An arginine on the target, an XRE family transcriptional regulator from Opitutaceae, stood out at this site, held in salt bridges by glutamates of an antibody Fv. All structures and effects described here were computed rather than measured, and each outcome rests on how a structure prediction rated the interface.

Target: MPIKKADLRREKICQEVIRLLQEEREQRALSMSEVAWRAGLSQQMVSYVERGLRMPTLDTLLRMADALEINLRKIIRKAEAAADQISVNETTNDS

Starting Fv: VH: QVQLQESGAEVMKPGASVKISCKATGYTITDYLLEWVKQRPGHGLEWIGEIDPQEGITYYNEKFKGKATFTADTSSNTAYMQLSSLTSEDSAVYYCARMLSSRPYWGQGTTLTVSS VL: DIELTQSPATLSVTPGDSVSLSCRASQSISFSLHWYQQKSHESPRLLIKYADRLESGIPSRFSGSGSGTDFTLSINSVETEDFGMYFCQQGRQLPLTFGGGTKLEIK

The predicted pose of the binder on its target:
């Protein structure tokens, strides 16, 4: 199946949510093992989510956001805004 | 400053085993997964697998199962890769690395030469 | 395993030229494509992560683009320190895999 524009947008949002969560972890000088411990996740899970090797469930994202003491809703809003800017640019380039 | 310091070059005979070390300074090895990568001249890079040093949990590329074994000694902040039943195909430079989930760091590489 | 095909195998250029290196994946890897530089007798150095994100400390003459299966590394106005090997690496699924490399050499 070819990738539709909607599928690209969703993939970009997921990528951006993951990037933003990783950025928050790094700003707090927290290791993957520390986030994993706080979130009740394995270090492998945290690493694979951050690296894009595993699509996180909503529960996993909530656990990571709670471990970082951040609001997941704000992260998703930022990710959506970033993905919508890319979609606008790609539509312009395609014309 | 984070650094991964690997053990020195090795010259080995076919059929032997070798153990390559990777000592971390500037961070605690249990804080991150650690990867191992093989590079042969003209063949590019091959991911061998990874270890979670906190739990001792490993994942191996299927190509290297039975060839490579990862361990870690948290008290010395050092990871190890053992290569068994060496052949000329194992002659390569081997890297330990923290690749992609934060700022990357690579060891300087360990050259292994296996010759008859 | 996801196979990455880099082209060309060798690219001979004069300093000041602008160049593009190609990496093609055997199946979609979304944006999970990373670019490394490796100079003789050195460890790989990450240049670009997630297709288009420049790593901290890497000169802005390097840029990346693409998604899905087709990816490009661009170097605007090649400098003498840029000669060496360039590898792409996919991070979408295990095992992680690398392209065969492109050698950037002085003409």
């Amino acid at each position: 199946m070819p990738i539709k524009k909607a599928d690209l947008r969703r993939e970009k949002i997921c990528q951006e949510v993951i990037r933003l969560l990783q950025e928050e972890r790094e700003q707090r000088a927290l290791s993957m093992s520390e986030v994993a411990w706080r979130a009740g996740l394995s270090q492998q899970m945290v690493s694979y989510v951050e690296r894009g090797l595993r699509m996180p469930t909503l529960d996993t994202l909530l656990r990571m956001a709670d471990a970082l003491e951040i609001n997941l809703r704000k992260i998703i809003r930022k990710a959506e805004a970033a993905a919508d800017q890319i979609s606008v640019n790609e539509t312009t380039n395609d014309s | 400053q984070v650094q991964l310091q690997e053990s020195g070059a090795e010259v080995m005979k076919p059929g032997a085993s070798v153990k390559i070390s990777c000592k971390a300074t500037g961070y605690t090895i249990t804080d991150y997964l650690l990867e191992w990568v093989k590079q042969r001249p003209g063949h590019g890079l091959e991911w061998i697998g990874e270890i979670d040093p906190q739990e001792g949990i490993t994942y191996y590329n299927e190509k290297f199962k039975g060839k490579a074994t990862f361990t870690a000694d948290t008290s010395s902040n050092t990871a190890y890769m053992q290569l068994s039943s060496l052949t000329s195909e194992d002659s390569a430079v081997y890297y330990c690395a923290r690749m992609l989930s934060s700022r990357p760091y690579w060891g300087q590489g360990t050259t292994l030469t296996v010759s008859s | 395993d996801i196979e990455l095909t880099q082209s060309p195998a060798t690219l001979s250029v004069t300093p000041g030229d602008s160049v593009s290196l190609s990496c093609r994946a055997s199946q979609s890897i979304s944006f999970s494509l990373h670019w490394y530089q490796q100079k003789s007798h050195e460890s790989p150095r990450l240049l670009i992560k997630y297709a288009d994100r420049l790593e901290s400390g890497i000169p802005s003459r390097f840029s990346g683009s693409g998604s899905g299966t087709d990816f490009t590394l661009s170097i605007n106005s090649v400098e003498t320190e840029d000669f060496g090997m360039y590898f792409c690496q996919q991070g979408r699924q295990l095992p992680l895999t690398f392209g065969g490399g492109t050698k950037l050499e002085i003409k």

HC and LC mark the binder's heavy and light chains, each numbered sequentially. The arginine, target R51, paired with HC E35 and E50. Nearby, the first HC loop lay against target S31, M32, S33 and Q43, while the LC reached the target helix carrying E11, Q15 and R19. The starting Fv was the first reference, the best design so far, on which a trial was built and against which it was judged.

Trial 1 was HC E50F. The glutamate had formed a salt bridge with target R51 and had both packed against and hydrogen bonded to target Y48. Relative to the reference, the replacement was predicted to disfavor complex formation strongly. No reliable pose emerged, but phenylalanine offers neither a charge nor a hydrogen-bonding group, so the loss of those polar links was a likely cause.

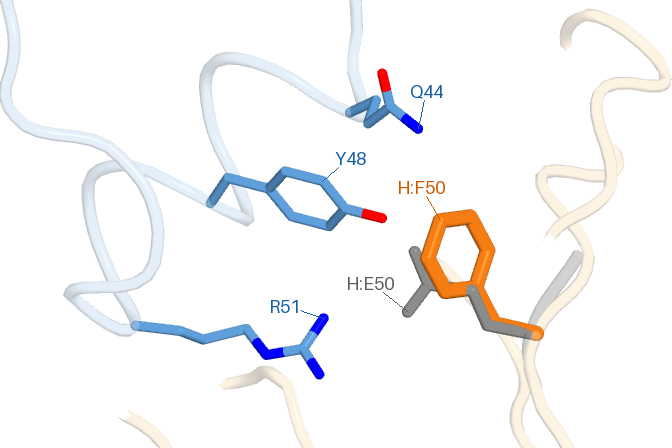
HC E50F laid onto the reference pose near target Q44, Y48 and R51, with the old side chain gray, the new one orange and target residues blue. Only one of the repeated predictions is pictured each time, with dashes for its possible hydrogen bonds; the discussion ignores those that don't recur across predictions.

In trial 2, the binder was altered by HC T30I/L33F. Both old residues had hydrogen bonded to target Q43 through their backbones, and the leucine also rested against target Q43 and S47. The modelled grip was greatly loosened, and the complex could not be placed with confidence. The larger ring may have crowded the target, though neither replacement was tested alone.

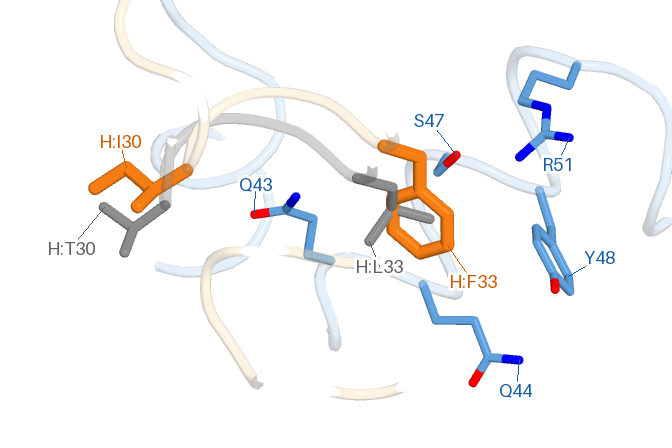
HC T30I/L33F with target Q43, Q44, S47, Y48 and R51.

Trial 3, HC R103N, replaced an arginine that only grazed target E26. With it, the binder was predicted to bind about as tightly. The asparagine was just as peripheral, suggesting that little depended on this side chain here, and the reference stayed.

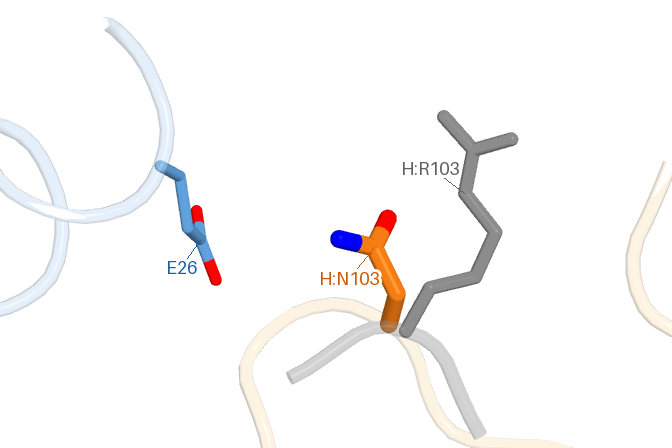
HC R103N beside target E26.

Trial 4, HC M99E, changed a methionine in the third HC loop that had no steady target contact. Following this replacement, predicted binding was greatly enhanced, and the variant became the reference. The glutamate formed a salt bridge with target R25 and packed against target M32, while HC L100 and S102 gained contacts with target R51. An acid near the target's arginines apparently outweighed both its closeness to target E26 and E50 and the hydrogen bonds lost by HC L33 and LC Y50.

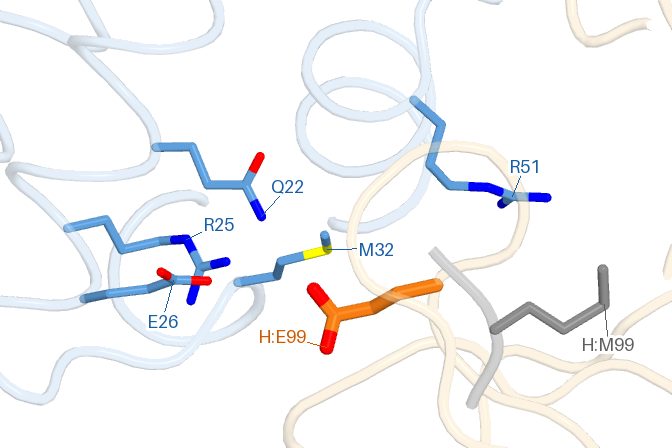
HC M99E among target Q22, R25, E26, M32 and R51.

Trial 5 was HC E99D/LC R53H. The glutamate had engaged target R25 and M32; the arginine had touched target Q15 and paired with E16, close to the positive R19. Relative to the reference, the pair seemed in the prediction to disfavor complex formation sharply. The aspartate contacted target M32, S47 and R51, and the histidine bonded to target R19, but HC L100 and S102 let go of target R51. The shorter acid may have pulled its loop out of position.

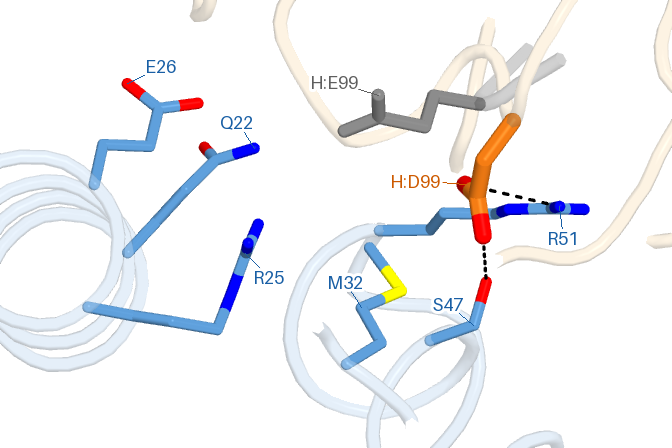
HC E99D with target R25, M32, S47 and R51.

Trial 6 altered the binder by LC F31Y/R53N. The phenylalanine had rested on target L8, E11 and K12, and the arginine had paired with target E16. The predicted grip was kept much as it was, so neither replacement was retained. The tyrosine bonded to the backbone of target L8, the asparagine bonded to target Q15, and HC E99 switched from target R25 to R51. New surface hydrogen bonds often merely replace bonds to water, which might explain the even result.

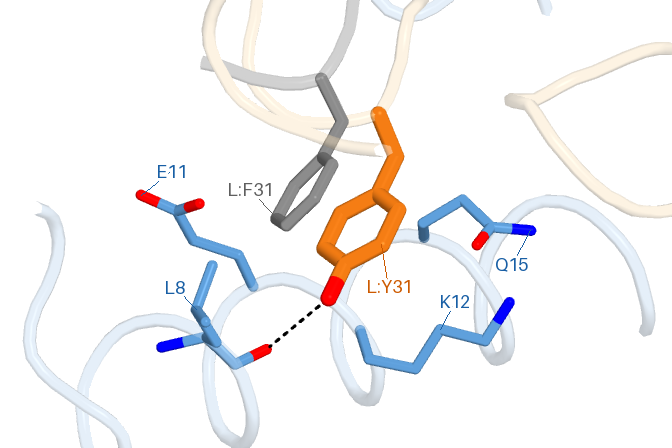
LC F31Y against target L8, E11, K12 and Q15.

Trial 7, HC D31Y/E99A, removed an aspartate hydrogen bonded to target S31 and S33, along with the glutamate paired with target R25. With both changes, the binder was expected to bind far less tightly, and no trustworthy pose was found. Losing the acid at HC 99 was a plausible cause given trial 4, but the bulky tyrosine could also have contributed.

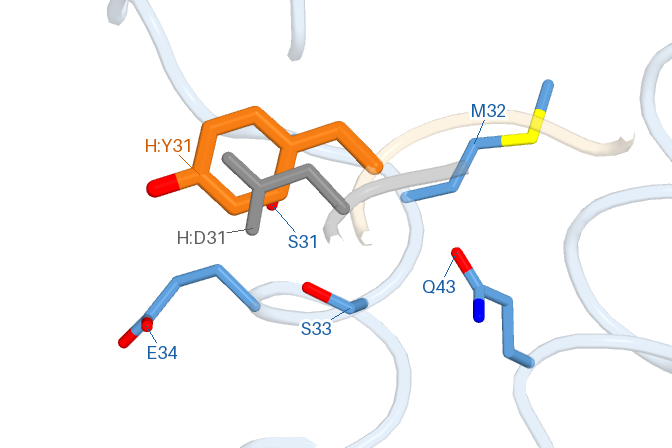
HC D31Y laid onto the reference pose near target S31, M32, S33, E34 and Q43.

Trial 8 was LC Y50R/L96F. The tyrosine had leaned on target Q15, and the leucine had only brushed target R51 and L53. Following these replacements, computed binding was essentially unaltered, and the reference stood. The arginine kept the Q15 contact and bonded to the backbone of target E50, while the phenylalanine packed against target L53. These added contacts brought no evident benefit.

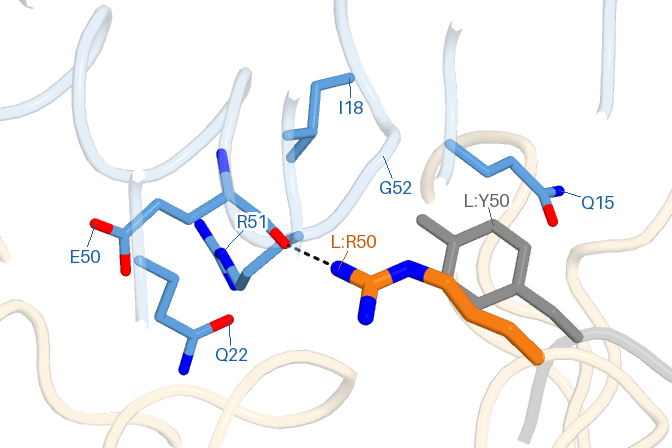
LC Y50R near target Q15, I18, Q22, E50 and R51.

Trial 9, HC I57V/E99D, trimmed an isoleucine with no steady target contact and shortened the glutamate that met target R25 and M32. Relative to the reference, this was predicted to disfavor complex formation heavily. The valine stayed clear of the target; the aspartate again paired with target R51 as HC L100 and S102 lost hold of it. Although never isolated, the aspartate was common to this trial and trial 5, suggesting that length mattered as well as charge.

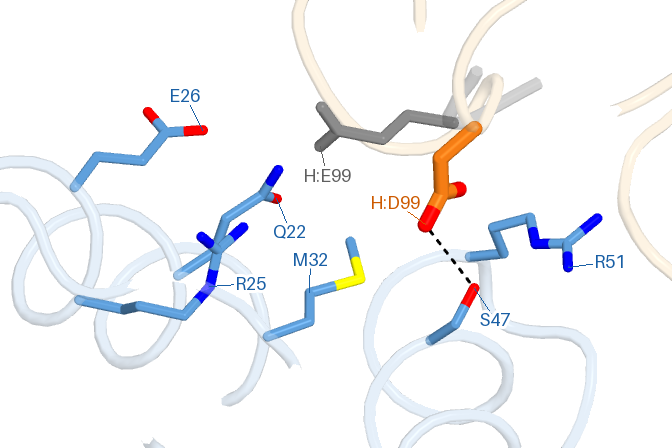
HC E99D amid target Q22, R25, E26, M32, S47 and R51.

In trial 10, the binder was altered by HC Y59F, which took the hydroxyl from a ring that scarcely reached target Y48. Its modelled grip stayed about the same, and the replacement was dropped. The phenylalanine made no lasting contact, as would be expected at the rim of the interface.

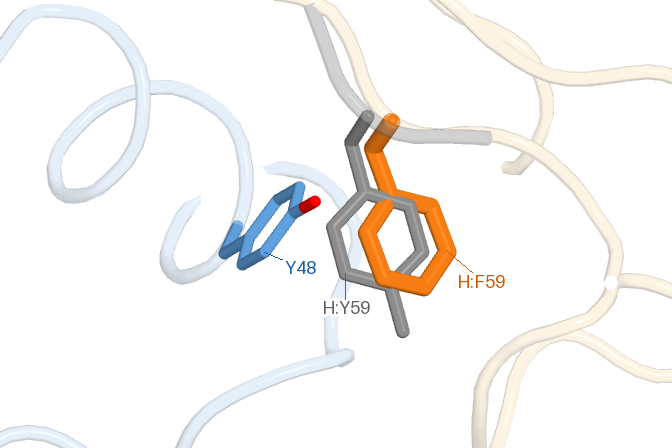
HC Y59F beside target Y48.

Trial 11 was HC L100K/LC F31Y. The leucine's backbone had bonded to target R51, and the phenylalanine had covered target L8, E11 and K12. With this pair, the binder was predicted to bind less tightly. The lysine had no steady contact, and the tyrosine packed against target K12 and Q15. Since the tyrosine had been tolerated in trial 6, albeit with another partner, a positive charge near target R51 seemed the likelier cause.

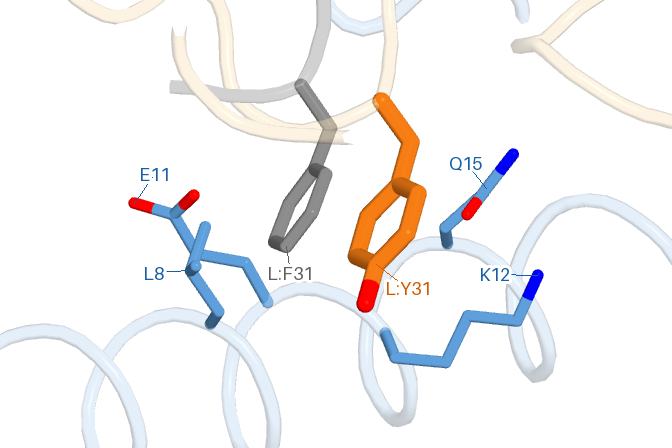
LC F31Y with target L8, E11, K12 and Q15.

Trial 12 was HC Q54L/LC R53H. The glutamine had lightly touched target S33 and Q43, and the arginine had paired with target E16 while lying near R19. Following these replacements, predicted binding was enhanced, and both entered the new reference. The leucine remained marginal, whereas the histidine packed against and hydrogen bonded to target R19. HC E99 moved to target S47 and R51, and LC K49 bonded to target Q22. Relief of repulsion at R19 may have helped, but the asparagine in trial 6 also removed that charge without a gain, so neither replacement could be credited alone.

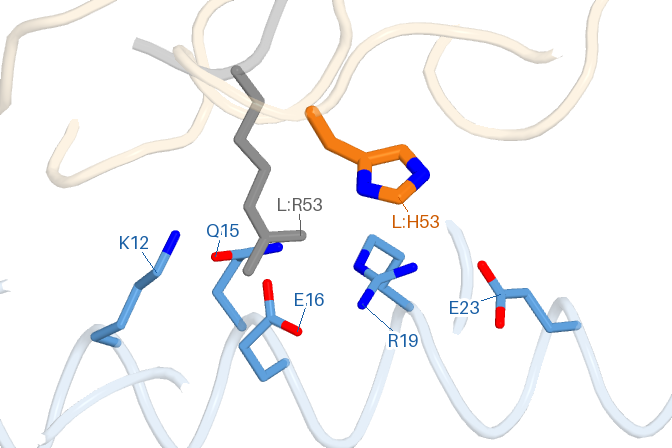
LC R53H beside target K12, Q15, E16, R19 and E23.

Trial 13 was HC L33K/LC S30L. The HC leucine had sat against target Q43 and S47, and the serine had hydrogen bonded to target E11. Relative to the reference, the pair was computed to disfavor complex formation strongly. The lysine lay along target Q44, S47 and Y48, HC Y32 and D52 lost their bonds to target Q43, and the new LC leucine merely packed against target E11. Disturbance around Q43, a positive charge near target R51 and the lost E11 bond could each have played a part.

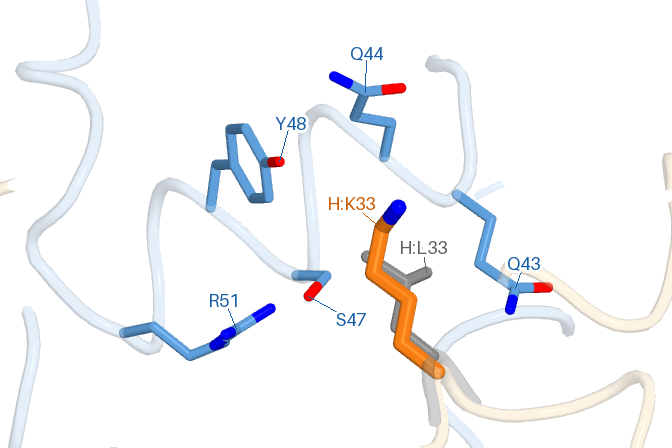
HC L33K with target Q43, Q44, S47, Y48 and R51.

Trial 14 altered the binder by HC T30Y/L54V. The threonine's backbone had bonded to target Q43, and the leucine had skimmed target S33 and Q43. The predicted grip was loosened. The tyrosine kept the backbone bond and the valine still grazed Q43, so the contacts did not explain the decline.

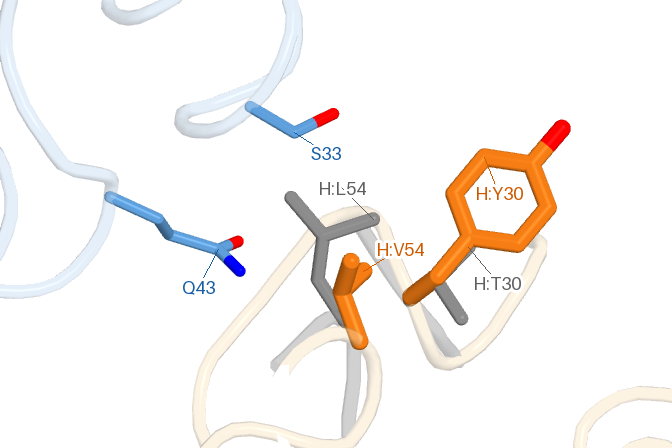
HC T30Y/L54V near target S33 and Q43.

Trial 15 was HC Y32W/D52Y. The tyrosine had packed against target S31 and M32 and bonded to R25 and, through its backbone, Q43; the aspartate had also bonded to target Q43. With these replacements, the binder was expected to bind less tightly. The tryptophan rested on target R25 and S31 without those hydrogen bonds. The new tyrosine bonded to target S47 and R51, but HC L33 left target Q43 and S47, and HC E50 lost its bond to target Y48. The larger rings probably displaced a network that already fitted.

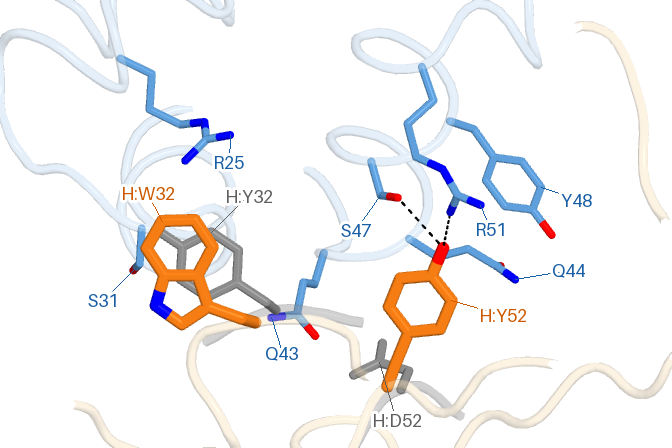
HC Y32W/D52Y with target R25, S31, Q43, S47, Y48 and R51.

The best design overall came from trial 12 and carried HC Q54L/M99E and LC R53H. It was predicted to bind far better than the starting Fv, with a confidently modelled interface.

Final Fv: VH: QVQLQESGAEVMKPGASVKISCKATGYTITDYLLEWVKQRPGHGLEWIGEIDPLEGITYYNEKFKGKATFTADTSSNTAYMQLSSLTSEDSAVYYCARELSSRPYWGQGTTLTVSS VL: DIELTQSPATLSVTPGDSVSLSCRASQSISFSLHWYQQKSHESPRLLIKYADHLESGIPSRFSGSGSGTDFTLSINSVETEDFGMYFCQQGRQLPLTFGGGTKLEIK

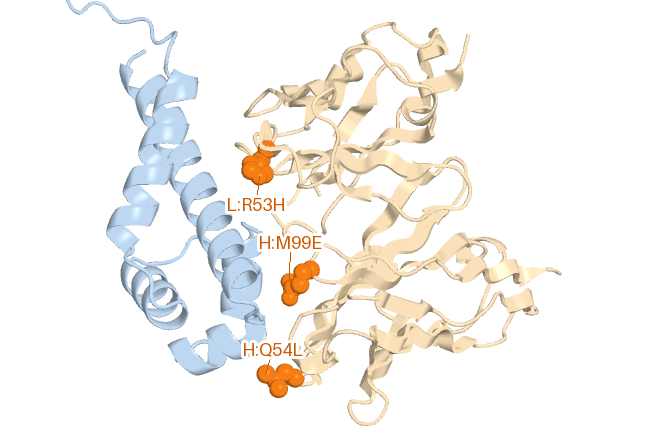
The whole final complex, with the target pale blue, the binder pale orange and the side chains that differ from the start as orange spheres.

The predictions favored a binder that surrounded target R51 with glutamates at HC 35, 50 and 99. HC 99 gave the clearest gain: glutamate there could reach target R25 or R51, whereas variants carrying aspartate or alanine fared far worse. Around target S31 to S33 and Q43, the models preferred the original HC T30, D31, Y32, L33 and D52, which combined hydrogen bonds with close packing. On the LC, they favored a small polar residue at 30, an aromatic at 31 and, at least alongside HC L54, histidine at 53 facing target R19. The changes to avoid, most of them seen only in pairs, were removing the acids near target R51, putting lysine at HC 33 or 100, and crowding target Q43 with larger aromatic rings.